# Recognition of a DUF4406 domain-containing protein by a nanobody

Target, a DUF4406 domain-containing protein from Eubacteriales: MTNTKNKLVYICHEFGGKQENADKVAELIKKLIKVYSNICFLSPHHATGFFYHDVKYDKGMEYCLTLLDMCDEMWVFGSKSMSKGCLIEKEYCRKYKIPIVEKG

Starting nanobody, numbered sequentially along its chain: EVQLVESGGGLVQPGGSLRLSCTASGMIGFIYEMGWYRQAPGNQRELAATIYVFDTTEYADSVKGRFTISRDKNTVYLQMNSLKPEDTAVYYCHLESFDGDDDTRDYWGQGTQVTVSS

Backbone model:
């Protein structure tokens, strides 16, 4: 018996409204789907990030947290620094018991 | 401009209680944490208590069990019970906010004196 329901995983990665960070996440996900066939990865950079400069920061974060709230867990990528958006997302996960997986 | 308005300090006997409040106004950004630092004469400013954006709290070991921090929107409160002479200090409201992934802002109140003495 196979389980066909995918786990929905939120990608926590620095962004700052920069296309290079969205590109990094796109390439990351392309690699991840080769390894994890039962996971649907959600990129906030590509879902709401393309209008980062068109809304106030707090509104943009509100959208990201709305997406995160629907996910089964959050995977964090980044070896030495943590963006402010990721800090907020981590605090959200702690409050609402969304598992955080540190991937480095 | 962001302004932090503090109130609630004063003189109290050992074992007494005080409640501090701090209200932030202006173009604050996304509030990440609000809290209270204290500074006794001749000492460095130290954390007393802080509350993060989704209500996680942090306390200095010296005040755990006696101080309680809480937040309602842009106002933070510090309930200080069982006060000791060692708690005598100027208490400063602190707010850290983000207005971009690389744009951290720190704001400090003017400070309110708490004096615990017989």
């Amino acid at each position: 018996m196979t389980n066909t329901k995918n786990k929905l995983v939120y990608i926590c990665h620095e962004f700052g409204g920069k296309q290079e960070n969205a590109d990094k996440v796109a390439e990351l996900i392309k690699k991840l789907i080769k390894v994890y066939s039962n996971i649907c990865f959600l990129s906030p950079h590509h879902a709401t990030g393309f209008f980062y400069h068109d809304v106030k920061y707090d509104k943009g974060m509100e959208y990201c947290l709305t997406l995160l709230d629907m996910c089964d867990e959050m995977w964090v990528f980044g070896s030495k620094s943590m963006s402010k958006g990721c800090l907020i997302e981590k605090e959200y996960c702690r409050k609402y018991k969304i598992p955080i997986v540190e991937k480095g | 401009e962001v302004q932090l308005v503090e109130s609630g300090g004063g003189l109290v006997q050992p074992g007494g209680s005080l409640r501090l409040s701090c209200t932030a106004s202006g173009m604050i950004g996304f509030i990440y944490e609000m809290g209270w630092y204290r500074q006794a004469p001749g000492n460095q400013r130290e954390l007393a208590a802080t509350i993060y954006v989704f209500d996680t709290t942090e306390y200095a070991d010296s005040v755990k069990g006696r101080f309680t921090i809480s937040r309602d929107k842009n106002t933070v409160y510090l309930q200080m019970n069982s006060l000791k002479p060692e708690d005598t200090a100027v208490y400063y409201c602190h707010l850290e906010s983000f207005d971009g992934d690389d744009d951290t802002r720190d704001y400090w109140g003017q400070g309110t004196q708490v004096t615990v003495s017989s």

All structures and binding outcomes described here come from computation, and none has been measured.

## Phe30Arg + Phe54Trp + Gly100Phe

Prediction places this mutant below its parent, the starting design. In the parent, Phe30 of CDR1 rests against target Tyr57, Asp58, Met61 and Ile88, while Phe54 of CDR2 lies on target Ile88, Glu91, Tyr92 and Lys95. Gly100 in CDR3 only grazes the surface. Added charge or bulk could disturb any of these sites, but the mutant has no reliable bound structure to show which.

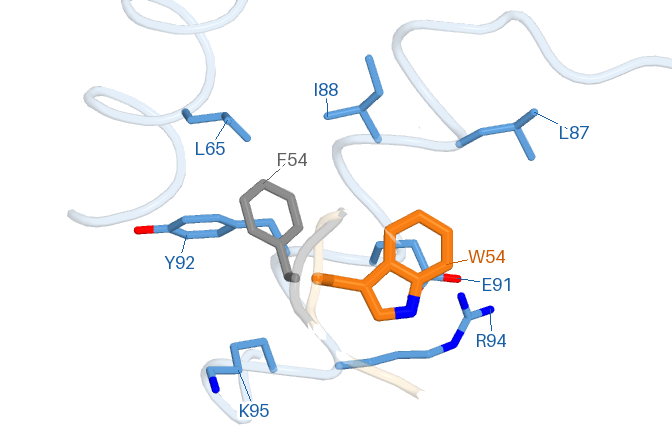
Phe54Trp overlaid on the parent's pose near target Ile88, Glu91, Tyr92 and Lys95, with the old side chain gray, the new one orange and target residues blue. The close-ups each come from a single predicted structure, whose polar contacts are dashed; the text counts only contacts that most of the models share.

## Phe54Leu + Asp55Asn + Asp101Glu

The predicted effect of these replacements on binding is unfavorable. The parent's Asp55 forms a salt bridge with target Lys95, and its Asp101 in CDR3 hydrogen-bonds to the backbone of target Gly16 and Gly85. The mutant removes the first charge, moves the second outward by one methylene and loses the ring at position 54. Each is a plausible cost, although its placement on the target is uncertain.

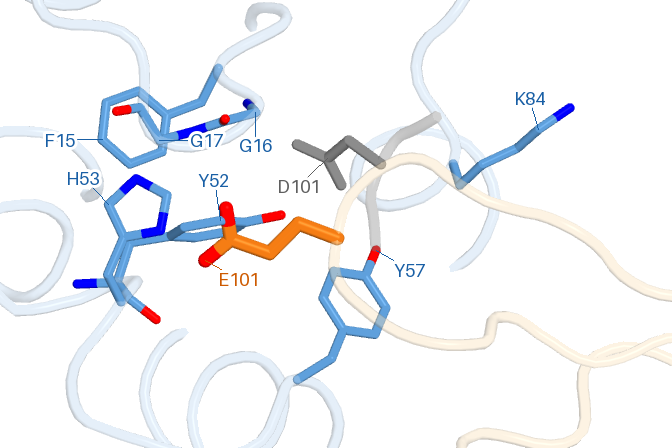
Asp101Glu overlaid on the parent's pose near target Phe15, Gly16, Tyr52 and Lys84.

## Tyr32Leu + Glu33Gly + Thr104Ser

With these replacements, predicted affinity falls. In the parent, Tyr32 covers target Leu87 and Glu91, Thr104 hydrogen-bonds to target Lys84, and Glu33 has no lasting contact. Leucine lacks a flat aromatic face and glycine may loosen CDR1, but no dependable pose confirms either explanation.

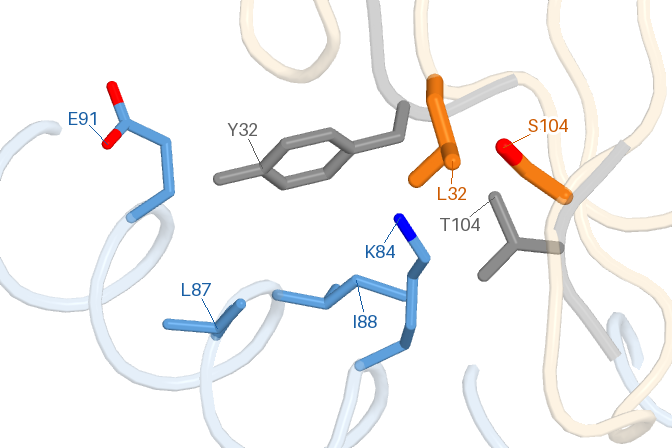
Tyr32Leu and Thr104Ser with target Lys84, Leu87, Ile88 and Glu91.

## Phe30Tyr

With the parent as the baseline, Phe30Tyr raises predicted affinity. The ring keeps the same partners, target Tyr57, Asp58, Met61 and Ile88, and no hydrogen bond appears for the new hydroxyl. Elsewhere, binder Tyr32 gains contact with target Ile88, binder Tyr52 with target Glu91, and binder Thr56 with target Lys95, while binder Asp101 loses target Ser83. The benefit may come from closer seating of CDR1 and CDR2 on the helix bearing target Glu91. This mutant becomes the parent.

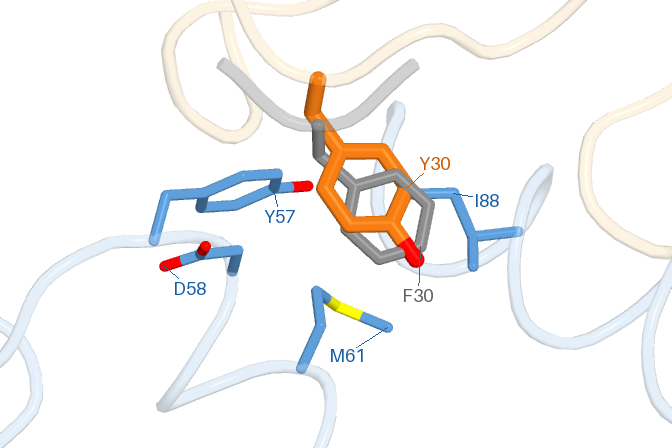
Phe30Tyr with target Tyr57, Asp58, Met61 and Ile88.

## Tyr30Phe + Tyr32Asp + Phe54His

If the binder acquires these replacements, the complex is expected to be far less stable. They reverse the preceding change, put a carboxylate where a ring covered target Leu87, Ile88 and Glu91, and make position 54 more polar. Charge repulsion and lost nonpolar packing are both possible, though the mutant cannot be positioned with confidence.

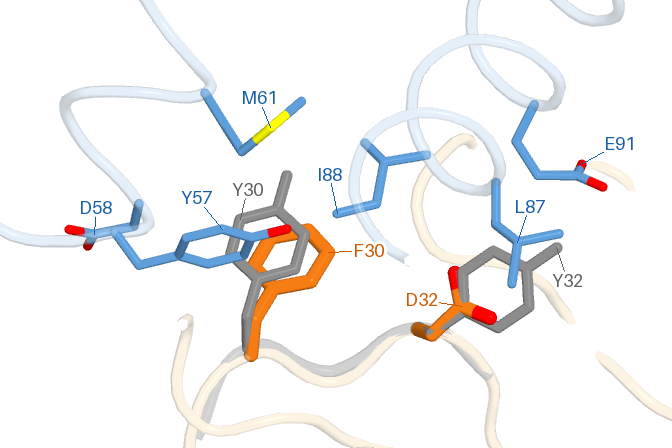
Tyr30Phe and Tyr32Asp overlaid on the parent's pose near target Tyr57, Met61, Leu87, Ile88 and Glu91.

## Gly29Ser + Asp99Asn + Thr104Ser

The expectation is that this combination strengthens binding. Binder Ser29 now brushes target Tyr57 and Asp58, and Asn99 brushes target Tyr57, where neither predecessor made steady contact. Ser104 gives up the hydrogen bond to target Lys84, and binder Thr56 and Asp101 lose their packing on target Lys95 and Tyr57, respectively. These contacts do not explain the gain, but the bond from position 104 appears dispensable. All three replacements are carried forward.

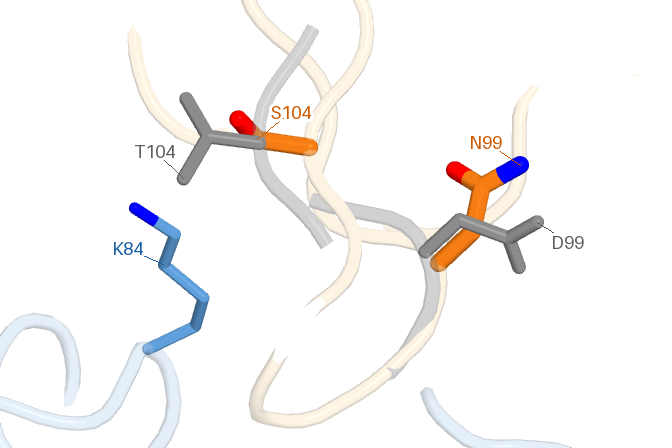
Thr104Ser and Asp99Asn with target Lys84.

## Phe54His

Prediction places Phe54His far below the parent. The parent's phenyl ring spans target Leu65, Ile88, Glu91, Tyr92 and Lys95. Histidine keeps only the last two, adding a backbone hydrogen bond with that lysine. Binder Val53 also loses target Glu91, although Thr56 regains target Lys95. A smaller, polar ring seems a poor match for this largely hydrophobic site, and the new bond does not compensate.

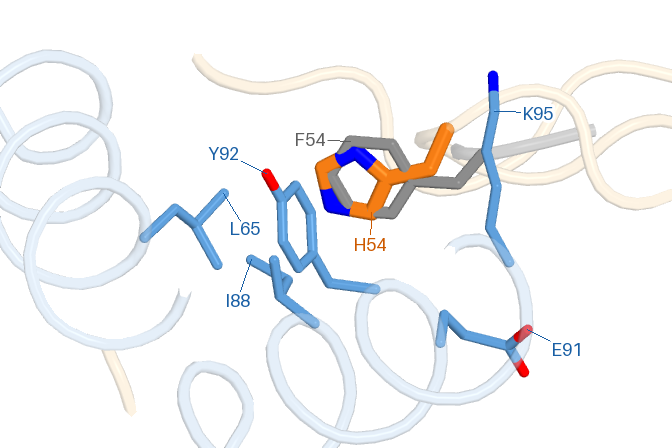
Phe54His with target Leu65, Ile88, Glu91, Tyr92 and Lys95.

## Thr56Ser + Asn99Val + Gly100Asp

The computed effect on binding is favorable. Binder Ser56 preserves threonine's hydrogen bond to target Glu91, so the methyl group seems unnecessary. Val99 still only skims target Tyr57, Asp100 remains marginal to target Tyr52, Tyr57 and Lys84, and binder Phe54 loses target Ile88. No new contact accounts for the improvement, which might instead reflect the shape of CDR3. This mutant becomes the parent.

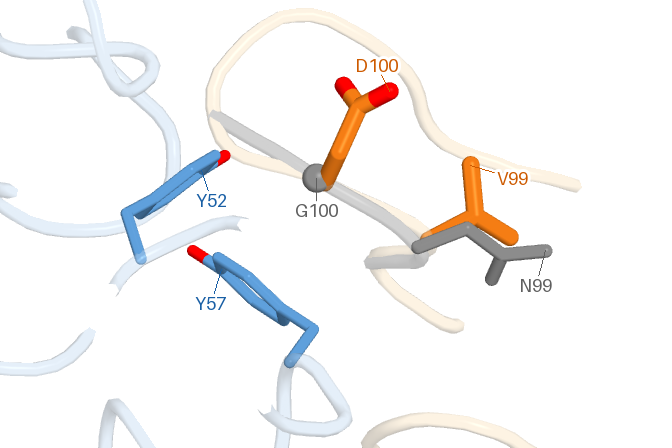
Gly100Asp and Asn99Val with target Tyr52 and Tyr57.

## Glu33Ala + Ser97Asp

With this pair, predicted affinity rises. Neither binder position makes steady contact with the target before or after. Binder Asp101, however, gains packing on target Tyr52 and loses its hydrogen bond to target Tyr57. The pair may act indirectly by adjusting CDR3, and their contributions cannot be separated. Both pass into the new parent.

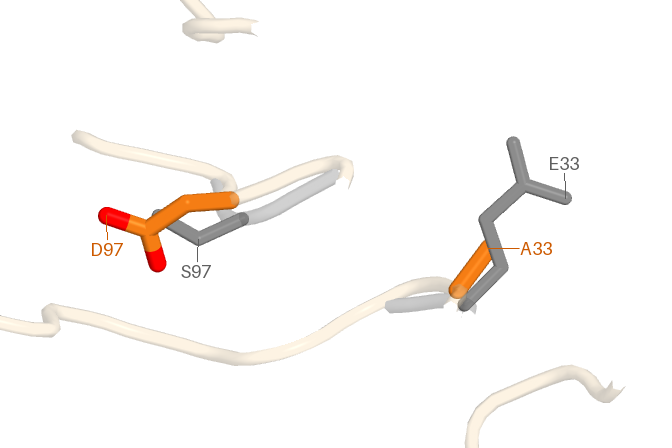
Glu33Ala and Ser97Asp, with no target residue close enough to be drawn.

## Tyr52Asn

Relative to the parent, Tyr52Asn in the binder's CDR2 lowers predicted affinity. Asparagine hydrogen-bonds to target Glu91, on which the tyrosine merely rested, and binder Asp101 recovers its bond to target Tyr57. However, binder Ser56 loses its own bond to target Glu91, Val53 loses its packing there, and Tyr32 leaves target Leu87. The new bond apparently comes at the expense of its neighbors.

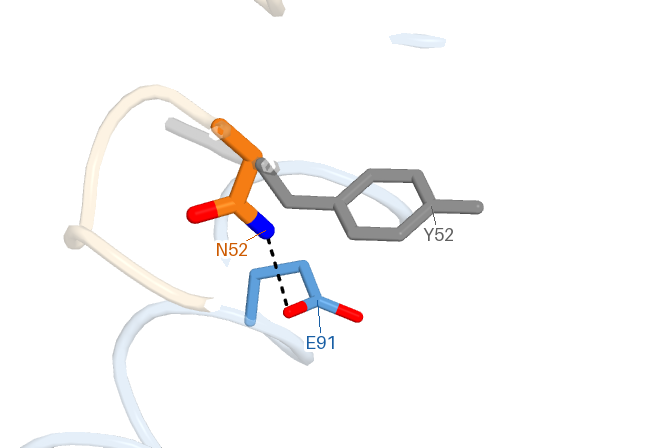
Binder Tyr52Asn with target Glu91.

## Ser29Tyr + Phe54Asp + Asp101Asn

With these replacements in the binder, the complex is expected to be much less stable. The parent's Asp101 hydrogen-bonds to the backbone of target Phe15, Gly16 and Gly85. Backbone NH groups suit a carboxylate, and a neutral amide may serve them less well. The mutant also puts a charge in place of the Phe54 ring and enlarges peripheral position 29. No trustworthy pose emerges, and the loss cannot be apportioned.

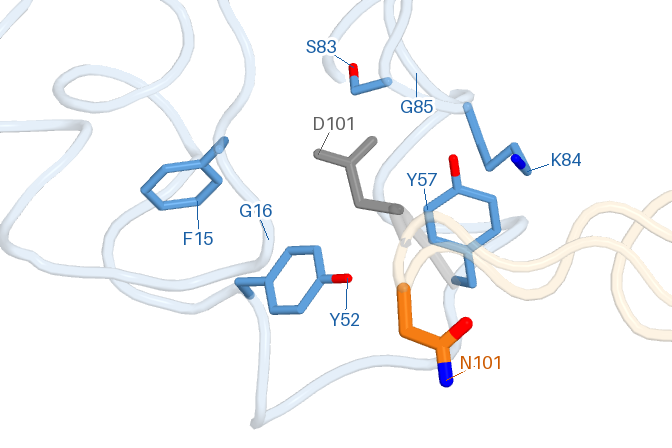
Asp101Asn overlaid on the parent's pose near target Phe15, Gly16, Tyr52, Lys84 and Gly85.

## Ser56Asp + Asp100Gly + Asp102Met

This combination is expected to weaken binding. At binder position 56, a hydrogen bond to target Glu91 gives way to two negative charges close together. Gly100 stays marginal, while Met102 gains packing on target Glu14 and Ser83, and Asp101 gains a hydrogen bond to that serine. Repulsion is the most evident liability and may outweigh these additions.

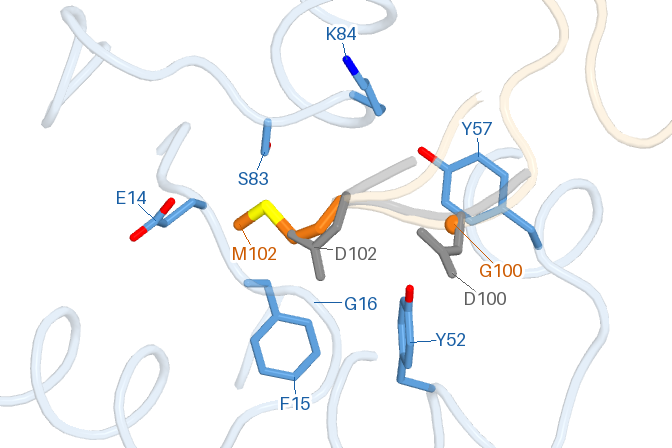
Asp102Met and Asp100Gly with target Glu14, Tyr52, Tyr57, Ser83 and Lys84.

## Val53Thr + Phe54Tyr + Asp101Lys

Prediction ranks this mutant below the parent. Binder Thr53 still rests on target Glu91, and Tyr54 keeps the phenylalanine's contacts while reaching target Tyr96. Lys101 retains only a backbone hydrogen bond with target Tyr52, losing the bonds to target Phe15, Gly16 and Gly85. Binder Asp102 also comes close to the like charge of target Glu14. The long, positive side chain at 101 is the likeliest cause, though it is not tested alone.

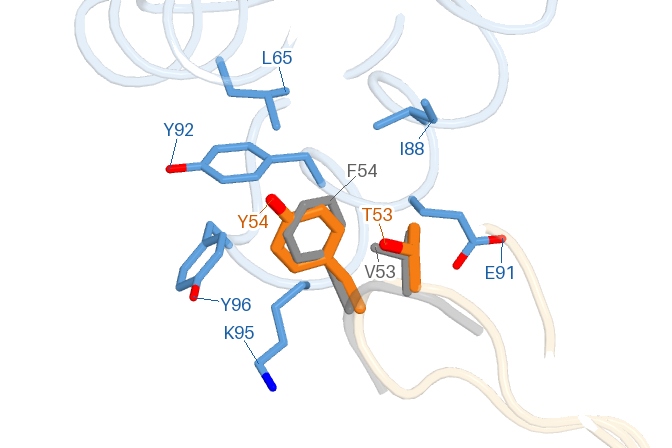
Phe54Tyr and Val53Thr with target Leu65, Glu91, Tyr92, Lys95 and Tyr96.

## Tyr52Leu

The predicted effect of Tyr52Leu in the binder is essentially null. Leucine only grazes target Glu91, and the salt bridge between binder Asp55 and target Lys95 disappears, so neither interaction seems essential. Unlike asparagine, leucine leaves the neighboring contacts with target Glu91 intact, which may explain why it is tolerated. The parent is retained.

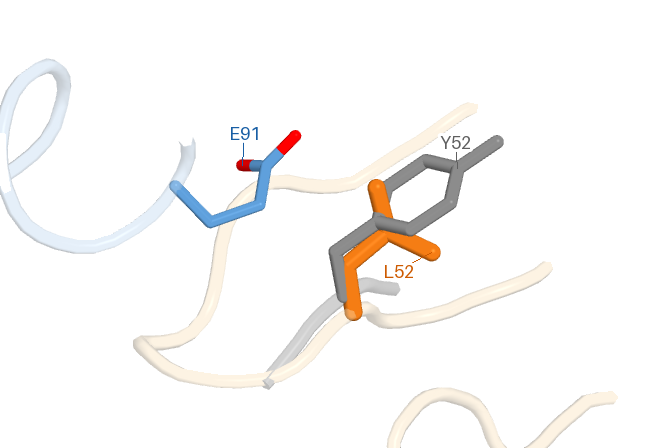
Binder Tyr52Leu with target Glu91.

## Tyr32Phe + Asp100Ser

With this pair, predicted affinity stays about where it was. Binder Phe32 covers target Leu87, Ile88 and Glu91 just as tyrosine did, suggesting that the ring matters more than the hydroxyl. Ser100 remains at the fringe, and Asp101 regains its hydrogen bond to target Tyr57. Neither replacement is kept.

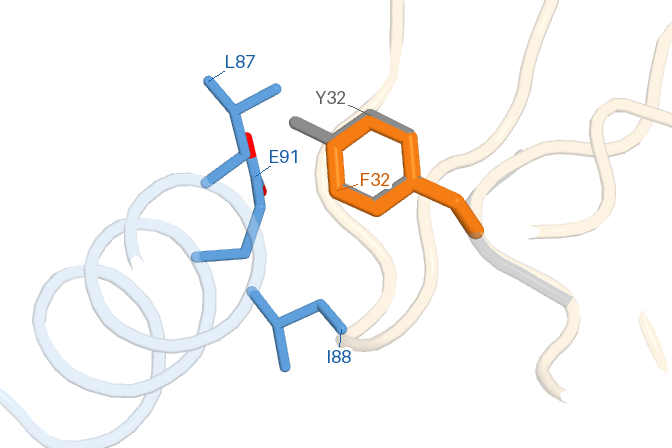
Tyr32Phe with target Leu87, Ile88 and Glu91.

## Glu58Asn

Against the parent, Glu58Asn keeps predicted affinity near baseline. This CDR2 position has no steady target contact with either side chain, consistent with its charge mattering little. The parent is unchanged.

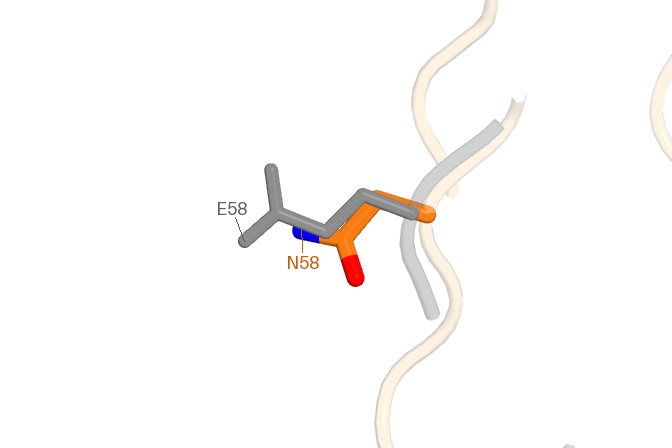
Glu58Asn, with no target residue close enough to be drawn.

## What the target asks of a binder

The best design carries Gly29Ser + Phe30Tyr + Glu33Ala + Thr56Ser + Ser97Asp + Asp99Val + Gly100Asp + Thr104Ser. It is predicted to bind far better than the starting nanobody, through a confidently modelled interface.

Its sequence is: EVQLVESGGGLVQPGGSLRLSCTASGMISYIYAMGWYRQAPGNQRELAATIYVFDSTEYADSVKGRFTISRDKNTVYLQMNSLKPEDTAVYYCHLEDFVDDDDSRDYWGQGTQVTVSS

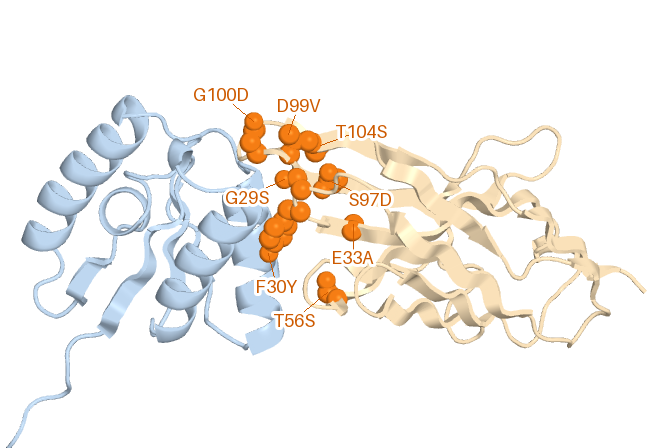
The whole final complex, with the target pale blue, the binder pale orange and side chains that differ from the start as orange spheres.

The predictions favor aromatic side chains against the target's helices. Binder position 30 prefers tyrosine to phenylalanine over target Tyr57, Asp58, Met61 and Ile88, and position 32 appears to accept either ring over target Leu87, Ile88 and Glu91. Binder Phe54 covers target Leu65, Glu91, Tyr92 and Lys95, where histidine is very costly. Binder Phe98, never varied, rests on target Lys84, Leu87 and Ile88.

Among polar contacts, the predictions favor a small hydroxyl side chain at binder position 56 for target Glu91, and aspartate at 101 for the backbone of target Phe15, Gly16 and Gly85. Every mutant lacking Asp101 fares worse, although each also alters Phe54. Binder position 52 tolerates tyrosine or leucine, and positions with little direct contact offer room for gains.

The changes to avoid, by these predictions, are a small polar residue at binder position 52 or 54 and, less certainly, a negative charge beside target Glu91 or a positive one at binder position 101. An added hydrogen bond is not favored when it costs the surrounding packing.